# Mutating a minibinder against a Dyadobacter RHS domain protein

A protein surface that mixes positive charge with exposed hydrophobic groups poses a twofold problem. A partner has to cover the nonpolar patches without stripping water from charges that it cannot pair. The site studied here, on an RHS repeat-associated core domain-containing protein from Dyadobacter, was of this kind, with lysines and arginines interspersed among aromatic and aliphatic side chains, mostly on strands and loops.

Target sequence: MKGGLLIVLLGLLSGRCFGQFPALMYDSKQAVYEDSVGTIKKIVSPYGKNLKVVYKNGQKRKILKSSLWGFQNRSGKLYRLYDNKAMRVLRQSGIIKYAYKQPGTNHFSWRYSADLDSPVFRTKRKARHL

Starting minibinder, 66 residues: SSSEDEEDGEPMHVTVSPEDYRVFRRASLEELARTGELLDPDSASLLEDVLRDRLIDFIEEEQARQ

This is the structural model for those sequences.
Amino acid sequence: MKGGLLIVLLGLLSGRCFGQFPALMYDSKQAVYEDSVGTIKKIVSPYGKNLKVVYKNGQKRKILKSSLWGFQNRSGKLYRLYDNKAMRVLRQSGIIKYAYKQPGTNHFSWRYSADLDSPVFRTKRKARHL
Amino acid sequence: SSSEDEEDGEPMHVTVSPEDYRVFRRASLEELARTGELLDPDSASLLEDVLRDRLIDFIEEEQARQ
């Protein structure tokens, strides 16, 4: 019996009529593709504490990274914001694995957490511990 | 599957040499041009994000093969 993985993308799009990336995520379970300003066009995570959001109507906002769980970029890739760093979520079954690219370099490091809302560690062992 | 026990450590980090990155970037841009993805004005403004995601995918695939 081969292990079949259920596609959970339907749960991520629960009730959004414009389920088109990019999206903000104020928690790990719900994507927001538009808000009172408008439909989101672009999300940029520059160095520092603020995320930049550009809307299709041309307006721009800065949002504290600490007020968000993360975001989905224009290609639909999921990023968690942790300690002001944007880390791409690579695996979501079991221990969560992330990739972090150090700004200004091609140095990639892996990060791990017990789940999407748990503290992030540099090894699976620490993430599993407790 | 059977190769993923909790004690089988993956490398803690990877550094891609400037030369390897340059080759990868050139190949990636050729592919994006071939598929027409660079014709979208907004795609050019997101090129660094696209390249980052493609590189991450490539590294993951390379590690899975080992």

All structures and binding effects were computed, and none was measured. At each step, one or two mutations were made in the current lead, the best binder up to that point, and the variant was compared with it.

## The binder's strand and the loop before it

Step 1 was H13L, in the binder's strand, where the histidine lay against target H107 and S109. According to the prediction, it made the binder far better at holding the target, and the variant became the current lead. Leucine kept only the S109 contact. Elsewhere, binder V16 gained a backbone hydrogen bond to target N106, and binder E31 replaced D40 and D42 as the partner of target R74. Leucine may have let the strand settle more favorably, although the changes were too widespread to establish a local cause.

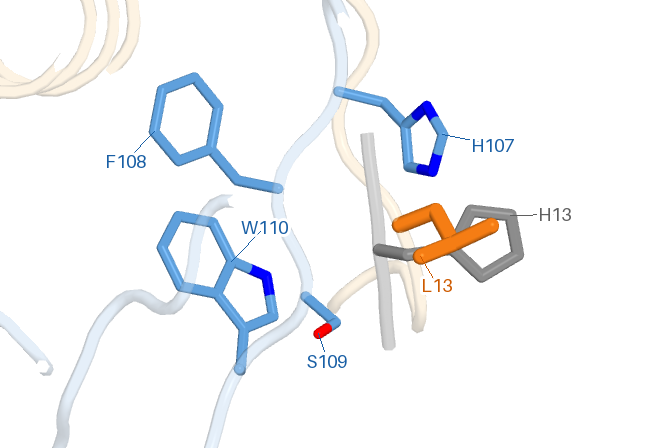
H13L, with the old side chain in gray, the new one in orange, and target H107, F108, S109 and W110 in blue. These views use one predicted model apiece and draw its polar contacts as dashes; the text follows the consensus of the predictions, so the two can differ.

Step 2, E10K+P11L, altered the preceding loop. Binder E10 formed a salt bridge with target K97 and a hydrogen bond with Y112, while the P11 backbone bonded to target W110. The computed result of adopting the pair was essentially no change in binding, so it was not kept. Those bonds gave way to lysine grazing target T123 and leucine resting on R122, which suggested a loop with interchangeable contacts.

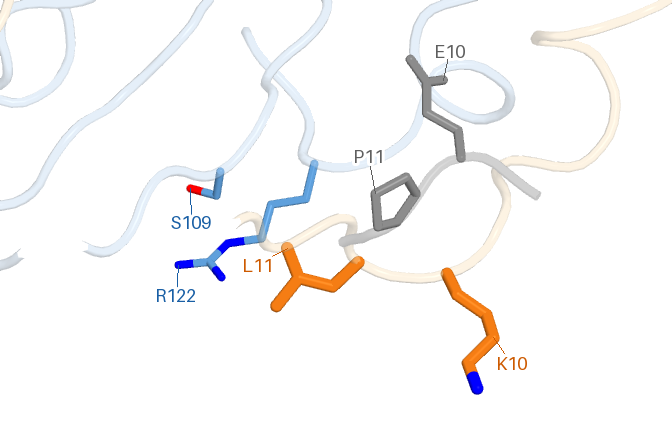
E10K+P11L near target S109 and R122, with the old binder laid onto the new pose.

## The second helix

Step 3, S45G, removed a serine side chain that sat against target P46. The model expected binding to hold, and the current lead stood. Glycine only brushed target V44, while binder D42 picked up a salt bridge to target K60. The serine contact was probably worth little, or its loss was offset.

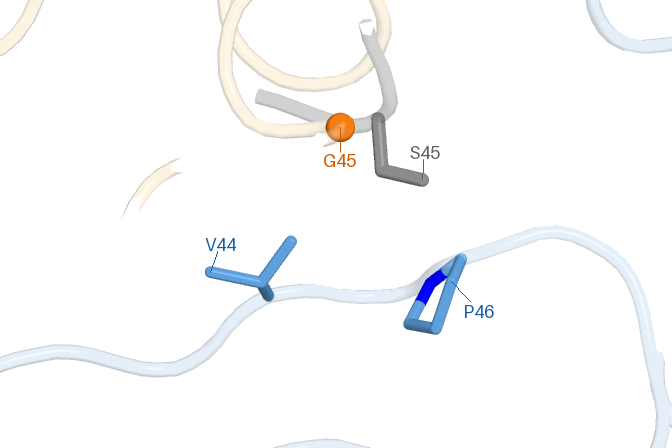
S45G beside target V44 and P46.

Step 4, D57Q, neutralized an aspartate paired with target K77 and R88. The prediction left the binder neither better nor worse at holding the target, and aspartate stayed. Glutamine found no lasting partner. Exposed salt bridges often barely repay the cost of displacing water, which may have been the case here.

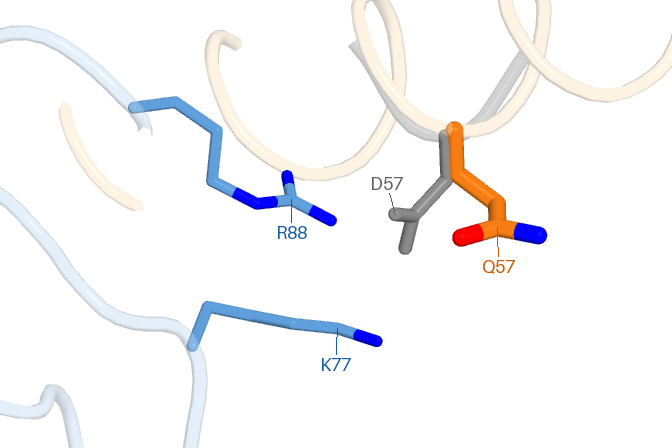
D57Q with target K77 and R88.

## Strand pairing and the acidic contacts

Step 5 was V14L+E37Q. Binder V14 paired its backbone with target F108 and leaned on W110, while E37, in the loop between the binder's helices, formed salt bridges with target K42 and R74. The predicted result was a large loss of binding, and the pair was discarded. Leucine preserved the valine's contacts, but glutamine made only a hydrogen bond to R74, and binder E31 also lost its bridge to that arginine. Weaker charge pairing or leucine's lower preference for strands could have been responsible.

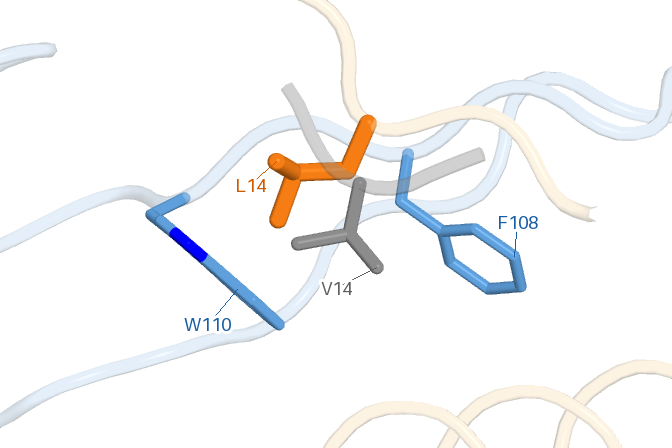
V14L against target F108 and W110.

Step 6, D5F+D42Q, replaced loop aspartates bridged to target R125 and K52, respectively. Binding was expected to stay about level, and neither mutation was retained. Phenylalanine made no persistent contact, glutamine still lay against K52, and binder E6 gained contacts with target Y112 and K124. These salt bridges appeared replaceable.

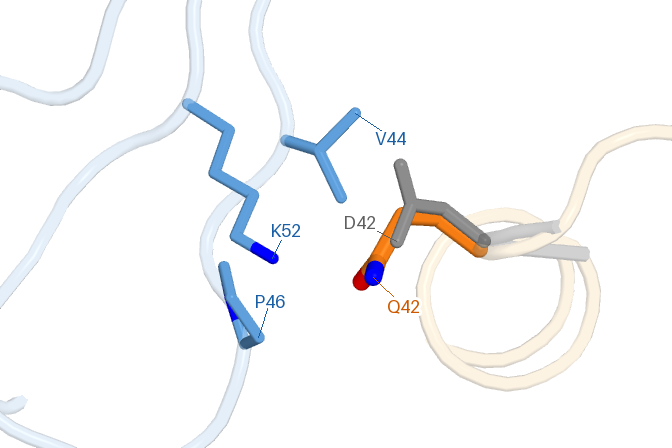
D42Q near target V44, P46 and K52.

Step 7, E48L+D53E, changed two acids in the second helix. Binder E48 paired with target K101, lay on P103 and hydrogen-bonded to the G104 backbone. Binder D53 hydrogen-bonded to target N73 and Y79, touched K77 and paired with R88. By the prediction, the variant was far worse at holding the target, and it was dropped. No reliable bound arrangement emerged, so new contacts could not be assigned. Removing one carboxylate and extending the other plausibly upset closely fitted polar networks.

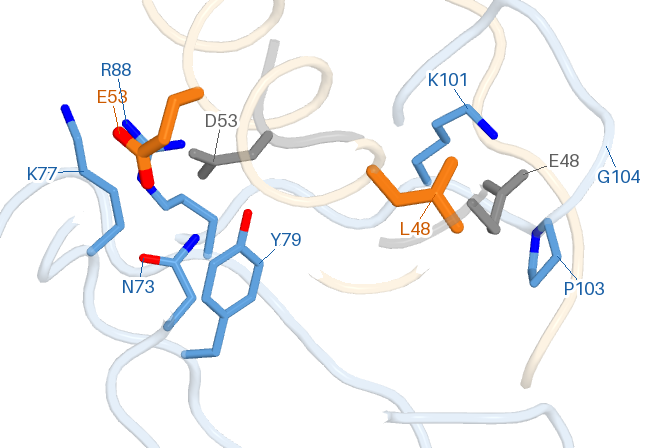
E48L+D53E laid onto the earlier design's pose, among target N73, K77, Y79, R88, K101, P103 and G104.

Step 8, V14M+E37Y, revisited the strand valine beside target F108 and W110 and the loop glutamate paired with target K42 and R74. Taking on both brought a severe computed loss of binding, and the current lead was unchanged. The variant could not be placed on the target with confidence. As in step 5, a β-branched residue and a negative charge had gone together, so neither could be singled out.

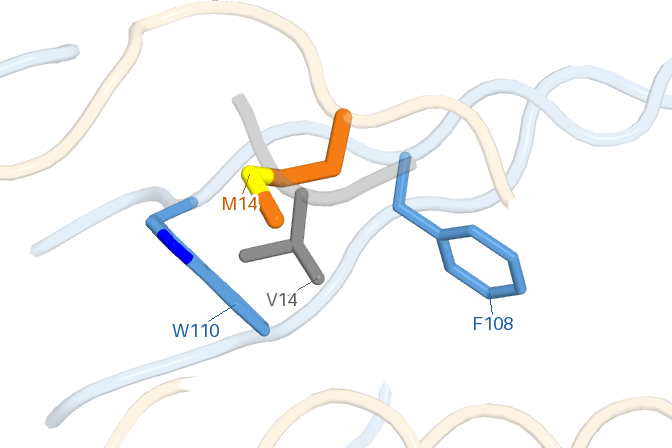
V14M with target F108 and W110.

## The helices and their connecting loop

Step 9 was T35N+S45Y. Binder T35, in the first helix, had no regular partner, and S45 rested on target P46. The model expected binding to rise, and both mutations joined H13L in the current lead. Asparagine scarcely reached target R74, whereas tyrosine covered V44 as well as P46. Binder D49 also gained a hydrogen bond to target N73. An aromatic ring shielding a small nonpolar patch was the likelier explanation, although neither mutation was tested alone.

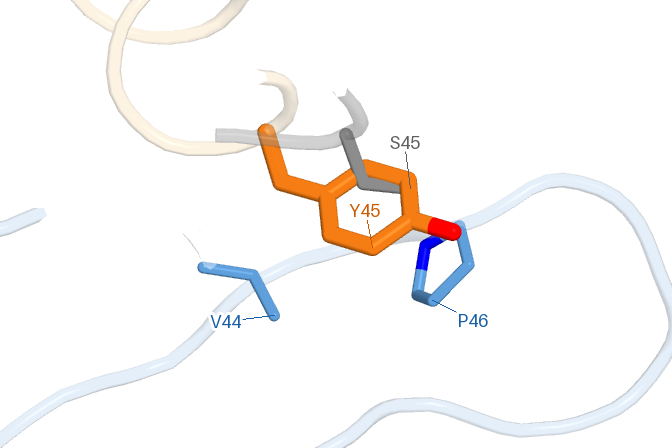
S45Y beside target V44 and P46.

Step 10, I59L+E60F, lay toward the end of the second helix. Binder I59 contacted target F108 and W110, and binder E60 lay on target L90 while pairing with R91. According to the prediction, the pair weakened the binder's hold, and it was rejected. Leucine reached only F108, and phenylalanine kept L90 without the salt bridge. Either missing contact could have accounted for the decline.

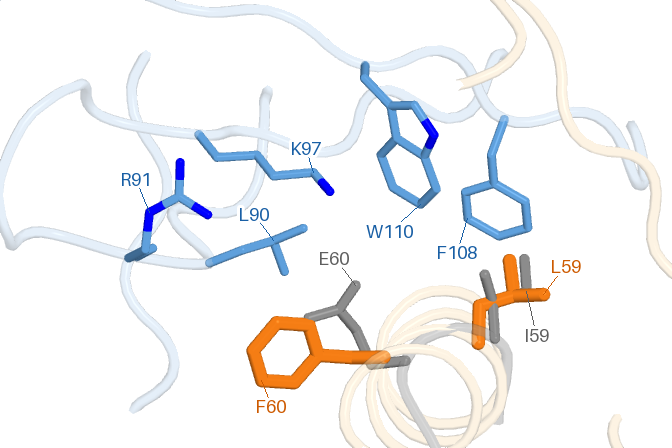
I59L+E60F among target L90, R91, K97, F108 and W110.

Step 11, E37D+E48D, shortened two glutamates, the first paired with target R74 and the second engaging target K101, P103 and G104. The modelled consequence was a large loss of binding, and the variant was set aside. Binder D37 bridged to target K42 and R74, but D48 hardly reached K101. The binder also shifted, losing the backbone pairing of its V14 with target F108. Because charge was conserved, side-chain reach probably mattered at one or both positions.

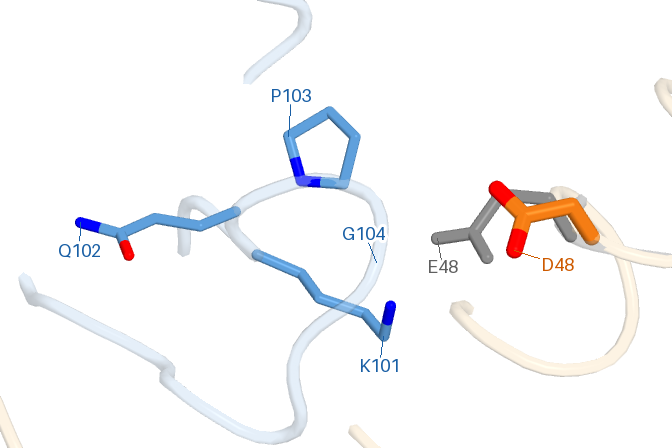
E48D next to target K101, Q102, P103 and G104.

Step 12, R52G, removed a second-helix arginine that hydrogen-bonded to target Y79 and lay against both Y79 and K101. Binding was expected to fall, and arginine was retained. Glycine made only glancing contact with target K101 and F108. The cost probably reflected the lost side-chain contacts, perhaps compounded by glycine's tendency to loosen a helix.

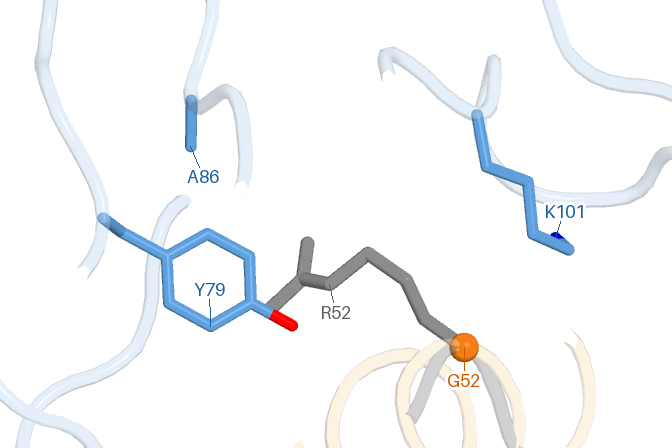
R52G with target Y79, A86 and K101.

Step 13 made E48D alone, at the glutamate that spanned target K101, P103 and G104. The prediction made this binder worse at holding the target, and it was not kept. Aspartate preserved the K101 salt bridge but lost the P103 contact and the hydrogen bond to G104. Glutamate's extra methylene thus seemed necessary to engage the whole of this target loop, consistent with steps 7 and 11.

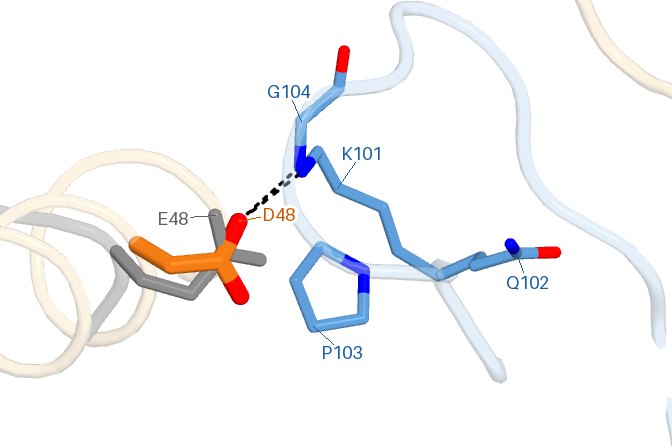
E48D alone, beside target K101, Q102, P103 and G104.

Step 14 made E37D alone, at the glutamate paired with target R74. The computed result was no appreciable change in binding, and glutamate stayed. Aspartate paired with both target K42 and R74, while binder D42 and E31 lost their respective bridges to those residues. Either acid apparently served here. This pointed to E48D as the main liability in step 11, although the pair had fared worse than E48D by itself.

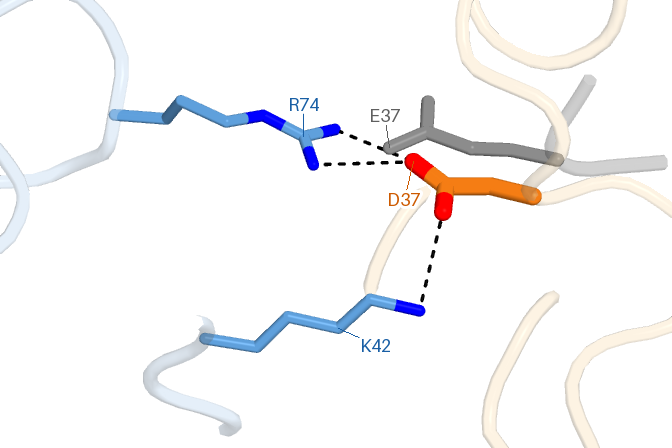
E37D with target K42 and R74.

## Outer loops and second-helix packing

Step 15, D5F+P41E, changed a loop aspartate bridged to target R125 and a loop proline with no stable target contact. The model expected binding to hold, and the current lead remained. Phenylalanine again found no partner, while glutamate formed salt bridges with target K52 and K60. These peripheral charge pairs seemed either to cancel or to count for little.

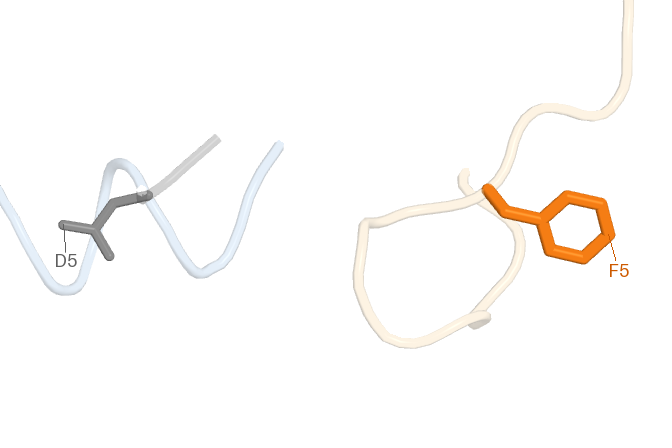
D5F, with the old binder laid onto the new pose and no target residue close enough to be drawn.

Step 16, R54L, replaced a second-helix arginine that had no sustained contact with the target. According to the prediction, it made the binder far worse at holding the target, and it was discarded. Leucine had no steady partner either, yet the binder moved, and its D5, E31 and D53 lost contacts with target R125, R74 and K77, respectively. Contacts at the mutated position did not explain this. The arginine may have supported the binder's own fold.

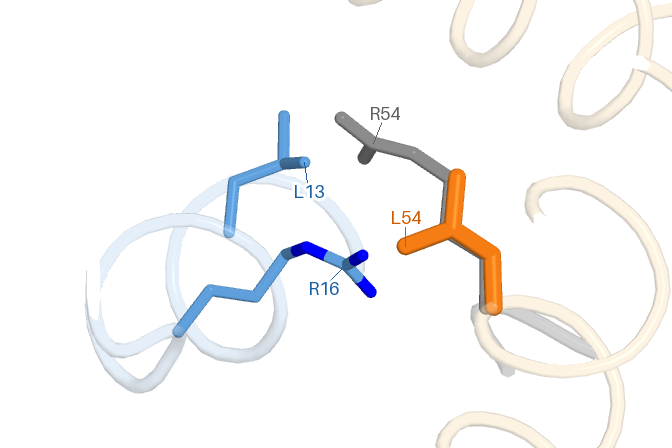
R54L with target L13 and R16, the old binder laid onto the new pose.

Step 17, L46I, exchanged a leucine lying against target K42 and V44 for its isomer. The exchange left predicted binding about the same and was not adopted. Isoleucine kept the K42 contact without V44, suggesting that this position tolerated some variation in hydrophobic shape.

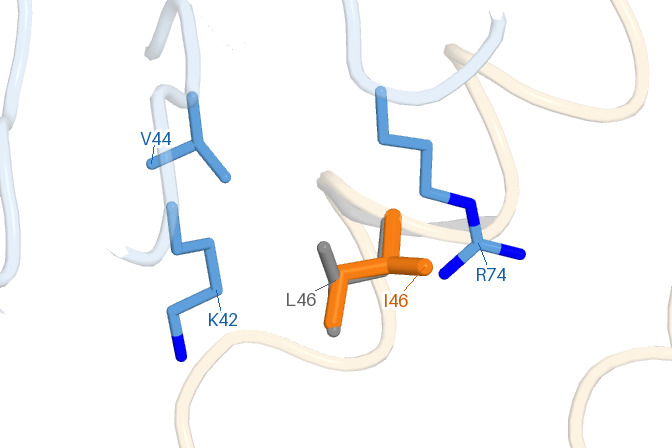
L46I near target K42, V44 and R74.

Step 18 was E37R+I56A. Binder E37 paired with target R74, and binder I56 nestled among target R88, A99 and F108. The model expected binding to fall sharply, and the pair was rejected. The new arginine sat close to the like charges of target K41 and R74, while alanine no longer reached A99. Repulsion and poorer packing were both plausible causes, and their shares could not be separated.

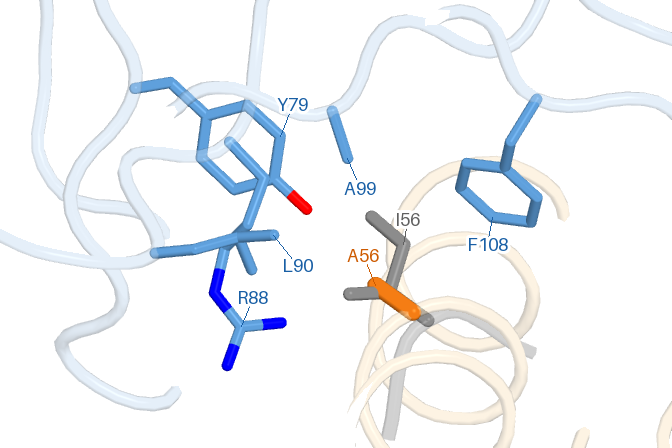
I56A among target Y79, R88, L90, A99 and F108.

## The interface as a whole

The best design was that of step 9, carrying H13L+T35N+S45Y. It was predicted to bind far better than the starting design, and its interface was modelled with confidence.

Final sequence: SSSEDEEDGEPMLVTVSPEDYRVFRRASLEELARNGELLDPDSAYLLEDVLRDRLIDFIEEEQARQ

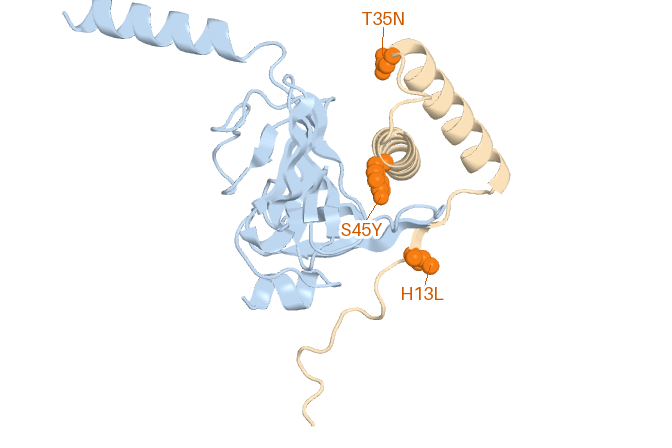
The final complex, with the target in pale blue, the binder in pale orange, and side chains that differ from the start as orange spheres.

The predictions favored a binder that joined backbone pairing to a closely fitted helix. Binder V14 and V16 paired with target F108 and N106, and leucine was preferred to histidine at position 13. On the helix, binder L55, I56 and I59 supplied aliphatic bulk around target F108, while binder Y45, introduced together with N35, covered target V44 and P46.

Among polar positions, single mutations supported a full-length glutamate at binder position 48, reaching target K101 to G104, and arginine at 52, against target Y79. They also favored keeping binder R54, despite its lack of steady contact. Evidence for retaining binder V14, D53, I56, I59, E60 and an acid of either length at 37 was less direct, because the losses came from paired mutations.

Salt bridges from binder positions 5, 10, 42 and 57 appeared dispensable, so charge pairing alone was a poor guide. The predictions argued chiefly against shortening or removing side chains that engaged several target groups at once and, more tentatively, against placing positive charge beside target R74.